# Fitting a helical minibinder to the loops of a cupin

The starting design is an 84-residue helical minibinder set against a cupin from an unclassified Bosea. All structures and outcomes here are computed predictions, with no laboratory measurement behind them.

Target sequence: MNLLEHETQPLEKWRDGVMTLMRVSALVKAHQLCIFEQFCDPGLGAPLHIHAVEEVLEVMEGTAEIHLSGQTRIVQSNVSVLIPAGAKHGFKNIGTGILKVRATLAAPIFEASYDDRAELSRRYVP

Starting binder: SEEEKYYARLVIENVYYTVKDLDEKDKEKLKEGFVDILRFYFDLFKSDDSAELAIEIAEEEREERGMDDDIFNYILEVIKLAGE

Modelled complex:
Amino acid sequence: MNLLEHETQPLEKWRDGVMTLMRVSALVKAHQLCIFEQFCDPGLGAPLHIHAVEEVLEVMEGTAEIHLSGQTRIVQSNVSVLIPAGAKHGFKNIGTGILKVRATLAAPIFEASYDDRAELSRRYVP
Amino acid sequence: SEEEKYYARLVIENVYYTVKDLDEKDKEKLKEGFVDILRFYFDLFKSDDSAELAIEIAEEEREERGMDDDIFNYILEVIKLAGE
Repeated sequence: MNLLEHETQPLEKWRDGVMTLMRVSALVKAHQLCIFEQFCDPGLGAPLHIHAVEEVLEVMEGTAEIHLSGQTRIVQSNVSVLIPAGAKHGFKNIGTGILKVRATLAAPIFEASYDDRAELSRRYVP
Repeated sequence: SEEEKYYARLVIENVYYTVKDLDEKDKEKLKEGFVDILRFYFDLFKSDDSAELAIEIAEEEREERGMDDDIFNYILEVIKLAGE
């Protein structure tokens, strides 16, 4: 039985003002899922990017402006956004507190293709 | 092994369903992500013939789905790059 105690998982700086907790990935022997949570300062989030796999992006706390396939929506807590594989998307915190989101990717690793390749696009590859 | 075949097929099916309706610019940009994922599975099993096995699966999928040549060749390129 592989129990994943969240208390032991390190908080990582993903980019300025965005911290990430990797919950499930290849680092804990997952073969098909990557699940992580992000804590984003006001005005920050993720720039436009794509994944090779389907994603569920859940707004757990706060309010996000979410861009998906040319459309923009304001999304409040307790809402999930289903993002098809290859669909260009991004989000930002438009509230005054910390935005908490949870992302689930249908792959054991994080991979992303950004318009600007300065971002870290591959993570949790053993 | 059967497990290797399962993951190769999972990636190939995902590639097919994802790219069959995309334009060339979007398909090319997405290729690295597919390669990263397939390479993860190749490395997971550490088999000498992972790419050959994936090609066999791609041929099966091509026949089953009536896949266009350009999509099939795209899948073969993903397999080649993942095996490098």

The binder's second helix makes most of the contacts, running from Lys29 to Leu44 across the target's loops. Its first helix adds Tyr7, Asn14 and Thr18. Each new design is built from the best so far, called the reference, and compared with it.

## Along the two contact helices

The first design combines Lys29Val, Asp36Glu, Tyr41Ala and Leu44Phe. Lys29 and Asp36 form salt bridges with target Asp115 and Arg122, respectively. Tyr41 lies against target Pro108 and hydrogen-bonds to the backbone of target His31, a residue Leu44 also touches. The modelled interface deteriorates sharply, leaving no reliable placement for the binder. Any of the four mutations could be responsible.

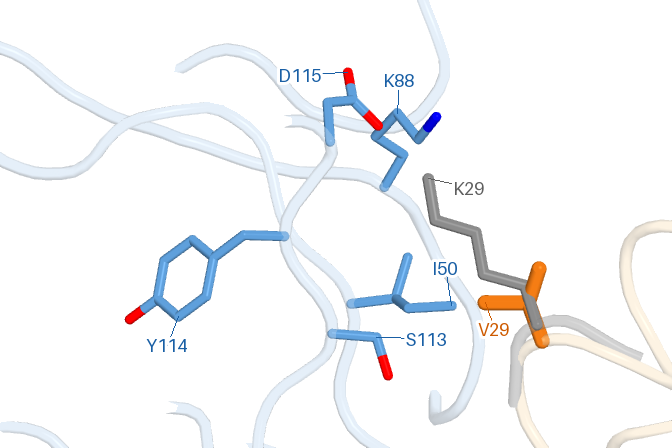
Lys29Val beside target Ile50, Ser113 and Asp115, with the old side chain gray, the new one orange and target residues blue. These views use one predicted model apiece and draw its polar contacts as dashes; the text counts only contacts that most of the models share.

Asn14Gly removes a side chain that hydrogen-bonds to the backbone of target Ala52, while Leu44Ala shortens the one against target His31. Predicted binding weakens greatly, and the binder's position becomes uncertain. Besides the loss of contact surface, glycine may loosen the first helix.

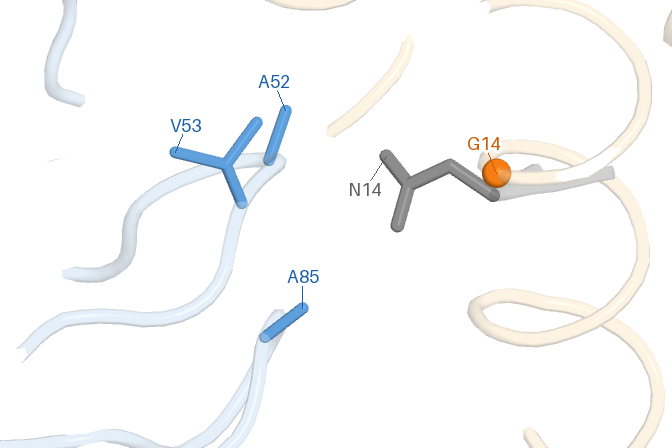
Asn14Gly near target Ala52, Val53 and Ala85.

Next, Leu44Ala is paired with Tyr41Phe, so both binder residues at target His31 change. The modelled interface is much poorer, with no clear docking arrangement. Phenylalanine keeps the ring but lacks the hydrogen-bonding hydroxyl, a plausible cost that cannot be separated from trimming the leucine.

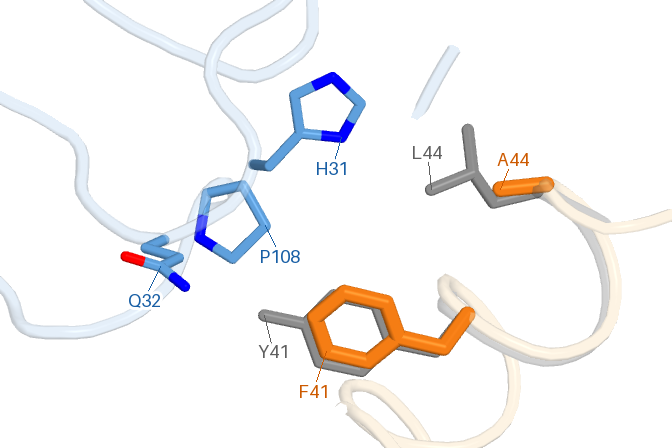
Tyr41Phe and Leu44Ala with target His31, Gln32 and Pro108.

Tyr7Glu and Phe40Tyr alter two aromatics: Tyr7 rests on target Gln32, and Phe40 on target Ala26, Pro108 and Pro126. The pair is predicted to weaken binding. Glu7 hydrogen-bonds to target Gln32 and Tyr40 keeps the same neighbours, but Leu30 loses touch with target Ala52. The added hydroxyl may suit the nonpolar patch poorly.

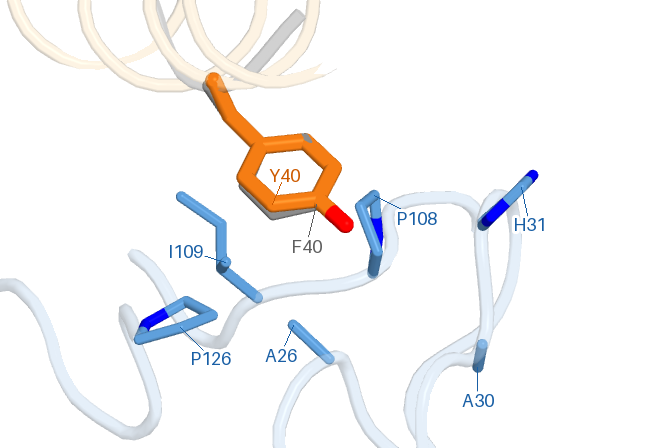
Phe40Tyr among target Ala26, Pro108 and Pro126.

Asp36Ser and Tyr41Glu replace the partner of target Arg122 and the ring against target Pro108. The modelled interface deteriorates badly, and no dependable arrangement emerges. Serine cannot form a salt bridge, and glutamate is probably a poor substitute for a ring lying on proline.

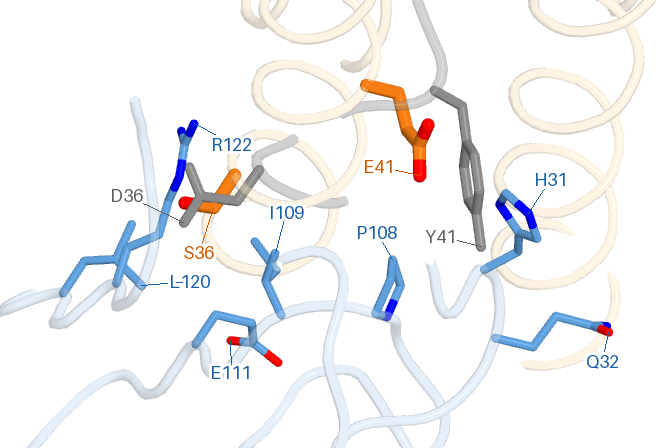
Asp36Ser and Tyr41Glu with target His31, Pro108 and Arg122.

Leu10Phe enlarges a residue that grazes target Gln32, and Ile37Val shortens one nestled against target Ala107, Ile109 and Glu111. Binding is predicted to weaken. Phe10 only brushes target Ala106, while Val37 retains just target Ala107, suggesting that isoleucine's extra carbon provides useful reach.

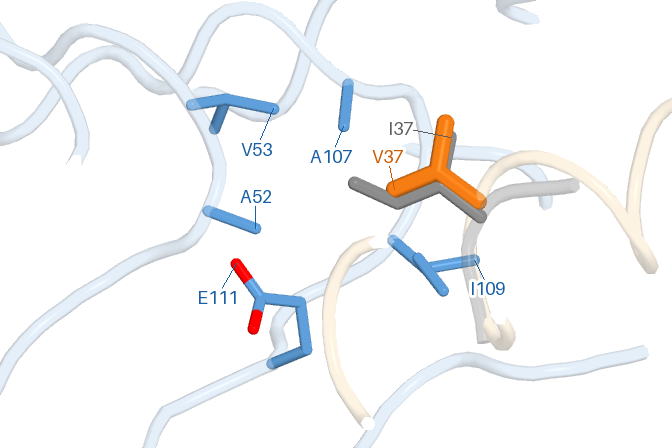
Ile37Val facing target Ala107, Ile109 and Glu111.

Tyr7Ser and Tyr41Glu exchange the rings on target Gln32 and Pro108 for polar side chains. A large loss of predicted binding follows, with the binder's placement unresolved. Every design lacking Tyr41 has fared similarly so far, which implicates it, though it never changes alone.

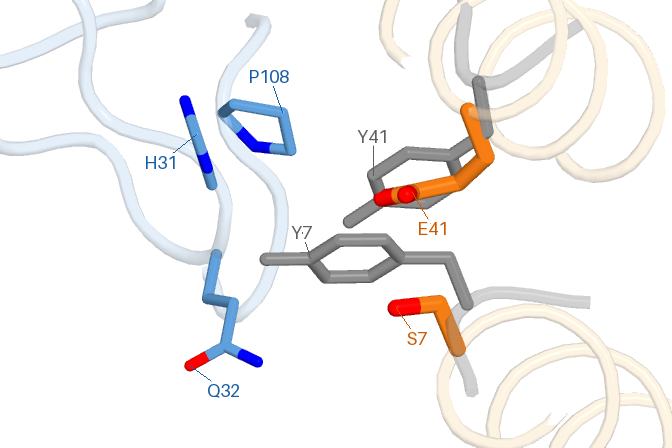
Tyr41Glu and Tyr7Ser around target His31, Gln32 and Pro108.

## Around target Glu111 and Ala52

Leu30Val trims a residue touching target Ile50, Ala52 and Gly86, and Gly33Asp adds a side chain where the helix skims target Ala52, Glu111 and Arg122. The modelled interface deteriorates severely, yielding no trustworthy complex. Aspartate may repel target Glu111, and valine may fall short of leucine's contacts.

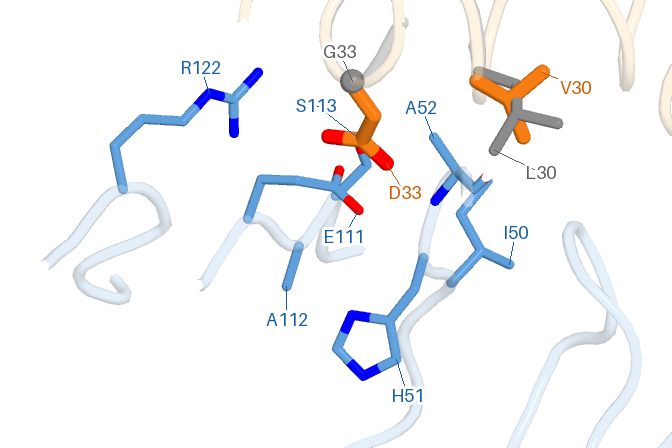
Leu30Val and Gly33Asp laid onto the reference's pose, near target Ile50, Ala52 and Glu111.

Gly33Ser puts a small, neutral group in the same spot, while Glu32Lys reverses a charge paired with target Arg117 and Arg122. The modelled interface improves, and this design becomes the reference. Ser33 touches and hydrogen-bonds to target Glu111, whereas Lys32 gives up the salt bridges. Binder Asp26 now meets target Ile50, and Leu30 leaves target Gly86. Serine's bond is a likely contributor, though the mutations are not tested separately.

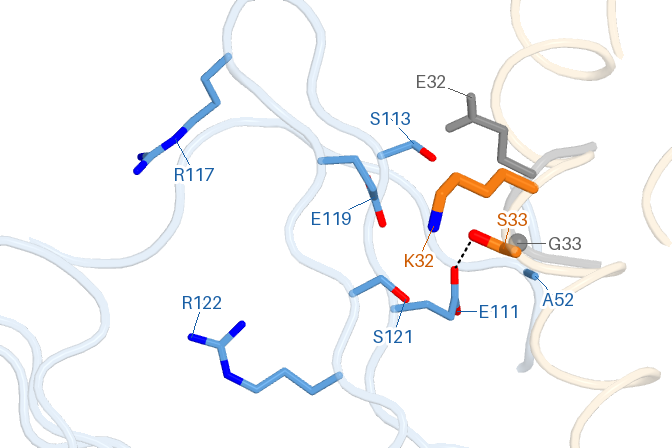
Gly33Ser and Glu32Lys with target Glu111, Arg117 and Arg122.

Lys32Asn and Ser33Asn revisit both positions, where lysine grazes target Ser121 and serine bonds to target Glu111. Predicted binding weakens, even though Asn33 hydrogen-bonds to target Glu111, Ser113 and Arg122. Asn32 hardly reaches the target. The contacts do not explain the decline; perhaps the site prefers something smaller than asparagine.

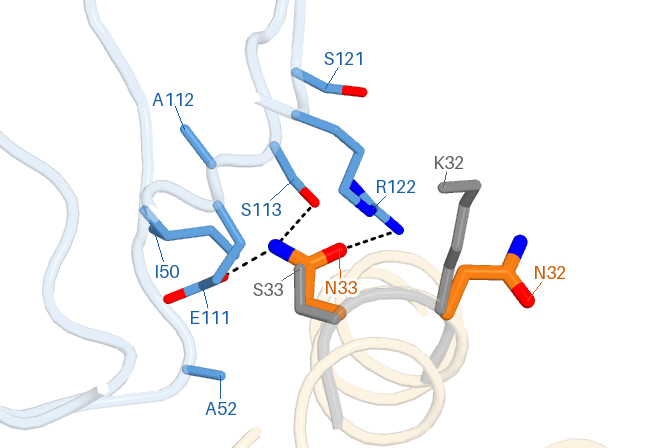
Ser33Asn and Lys32Asn near target Glu111, Ser113 and Arg122.

On the first helix, Leu10Arg lengthens a residue just within reach of target Gln32, and Thr18Val removes a hydroxyl from one resting on target Ala85. Together they are predicted to strengthen binding, and both are carried forward. Arg10 hydrogen-bonds to target Gln32 and the backbone of target Ala106, while Val18 keeps the alanine contact. Longer polar reach and a better nonpolar match could each help.

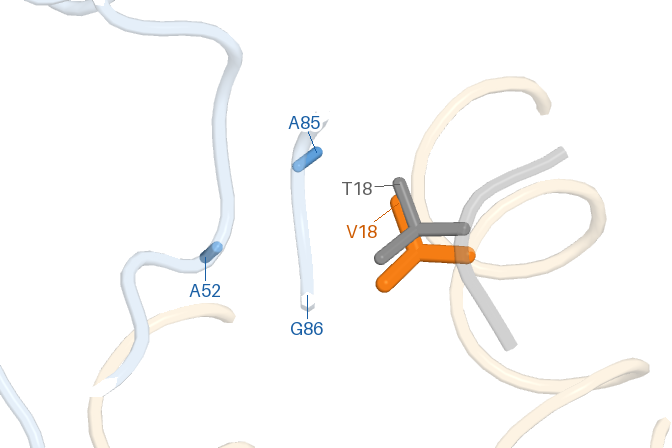
Thr18Val beside target Ala52, Ala85 and Gly86.

The next design carries Asn14Lys, Asp26Asn, Lys32Glu and Ser33Ala. In the reference, Asn14 bonds to target Ala52, Asp26 pairs with target Lys88, Lys32 sits near the like-charged target Arg123, and Ser33 bonds to target Glu111. The modelled interface deteriorates. Lys14 finds target Val53 and Ala106 instead, but the salt bridge and serine's bond disappear, as do hydrogen bonds from Tyr7 and Arg10 to target Gln32. These losses probably outweigh any relief of repulsion.

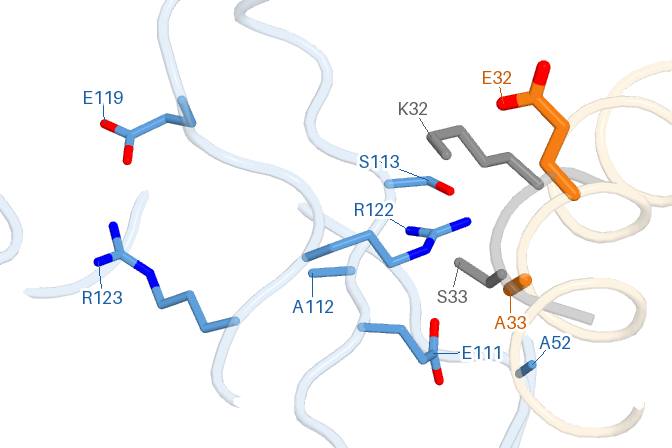
Ser33Ala and Lys32Glu with target Glu111, Arg122 and Arg123.

## The patch around target Pro108

Leu22Asp and Leu30Ile change leucines lying against target Gly86 and target Ile50 through Ala52, respectively. With them come Phe40Tyr and Tyr41Gln, at the two rings on target Pro108. Predicted binding falls steeply, and the binder cannot be placed with confidence. Lost nonpolar packing is a reasonable suspect, although no mutation can be singled out.

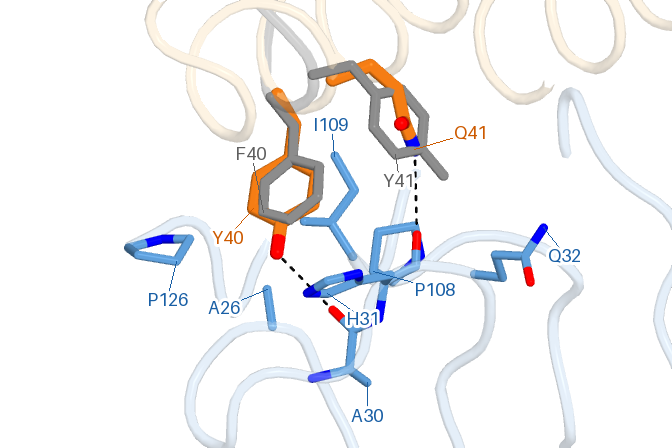
Phe40Tyr and Tyr41Gln near target Ala26, His31 and Pro108.

Asp36Trp replaces the acid now paired with target Arg123, and Tyr41Met the ring at target His31 and Pro108. The modelled interface deteriorates greatly. Trp36 leans on target Arg122, but Met41 makes no lasting contact and Ile37 loses target Ile109. New packing by Lys29 and Phe40 apparently cannot compensate. A merely hydrophobic side chain seems insufficient at position 41.

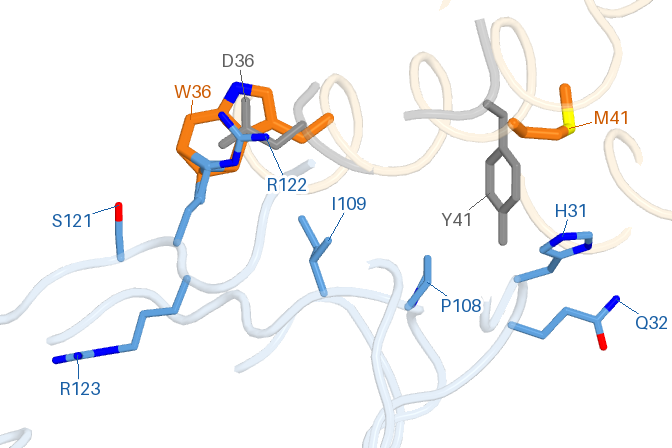
Asp36Trp and Tyr41Met with target His31, Pro108, Arg122 and Arg123.

## The rim and beyond

Glu59Lys, in the third helix, and Asp68Ser, in a loop, replace acids that have no stable contact with the target. The design is predicted to weaken binding. Neither new residue engages the target, so contacts offer no explanation; an effect on the binder's fold or overall charge is possible.

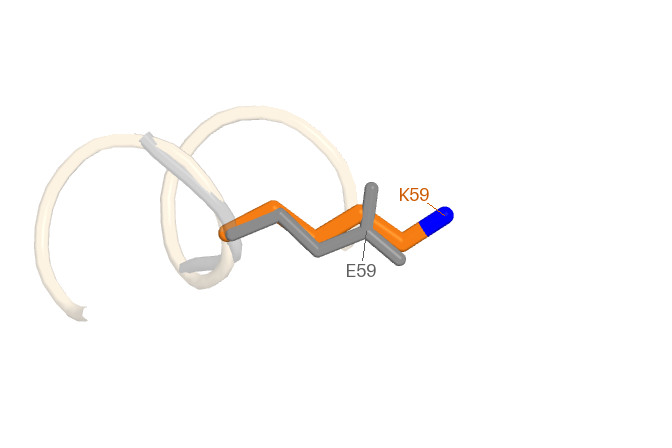
Glu59Lys, with no target residue near enough to draw.

Val15Ala, Tyr17Glu and Glu84Gln also change residues without lasting target contacts, while Lys32Gln removes the positive charge near target Arg123. The modelled interface improves, and all four are kept. Binder Gln32 only brushes that arginine, and the other three still make no steady contact. Reduced repulsion may help, but so may changes within the binder.

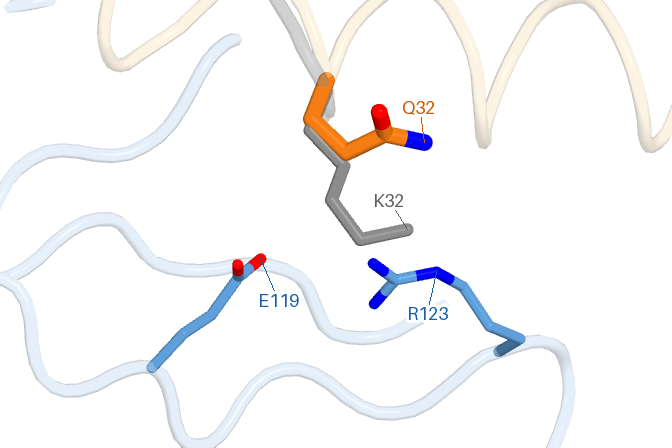
Lys32Gln near target Glu119 and Arg123.

## What this cupin wants from a binder

That last design is the best overall, with a confidently modelled interface that is far better than the starting one. It carries Leu10Arg, Val15Ala, Tyr17Glu, Thr18Val, Glu32Gln, Gly33Ser and Glu84Gln.

Final binder: SEEEKYYARRVIENAYEVVKDLDEKDKEKLKQSFVDILRFYFDLFKSDDSAELAIEIAEEEREERGMDDDIFNYILEVIKLAGQ

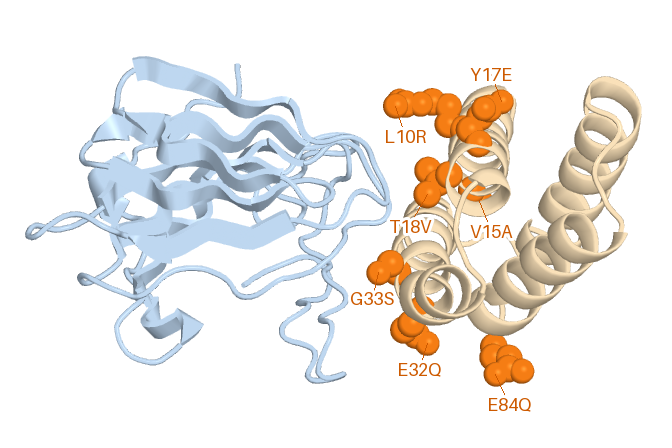
The final complex, with the target pale blue, the binder pale orange and side chains that differ from the start as orange spheres.

The predictions favor a nonpolar stripe along the binder's second helix: Leu30 and Phe34 at target Ala52, Ile37 at target Ala107 and Ile109, Phe40 and Tyr41 at target Pro108, and Leu44 at target His31. Tyr41 offers both a ring and a hydrogen bond to the target's backbone, and every design replacing it fares far worse.

Around that stripe, they favor a small, neutral hydrogen-bond donor at position 33 for target Glu111, and Asp26, Lys29 and Asp36 opposite target Lys88, Asp115 and Arg123. Position 32 can be neutral. On the first helix, Tyr7 and Arg10 bond to target Gln32, Asn14 bonds to the backbone of target Ala52, and Val18 covers target Ala85.

They disfavor designs that shorten the stripe's side chains, add a hydroxyl at position 40, or put aspartate or asparagine at position 33. Because mutations always arrive in groups, each of these single-position preferences remains an inference.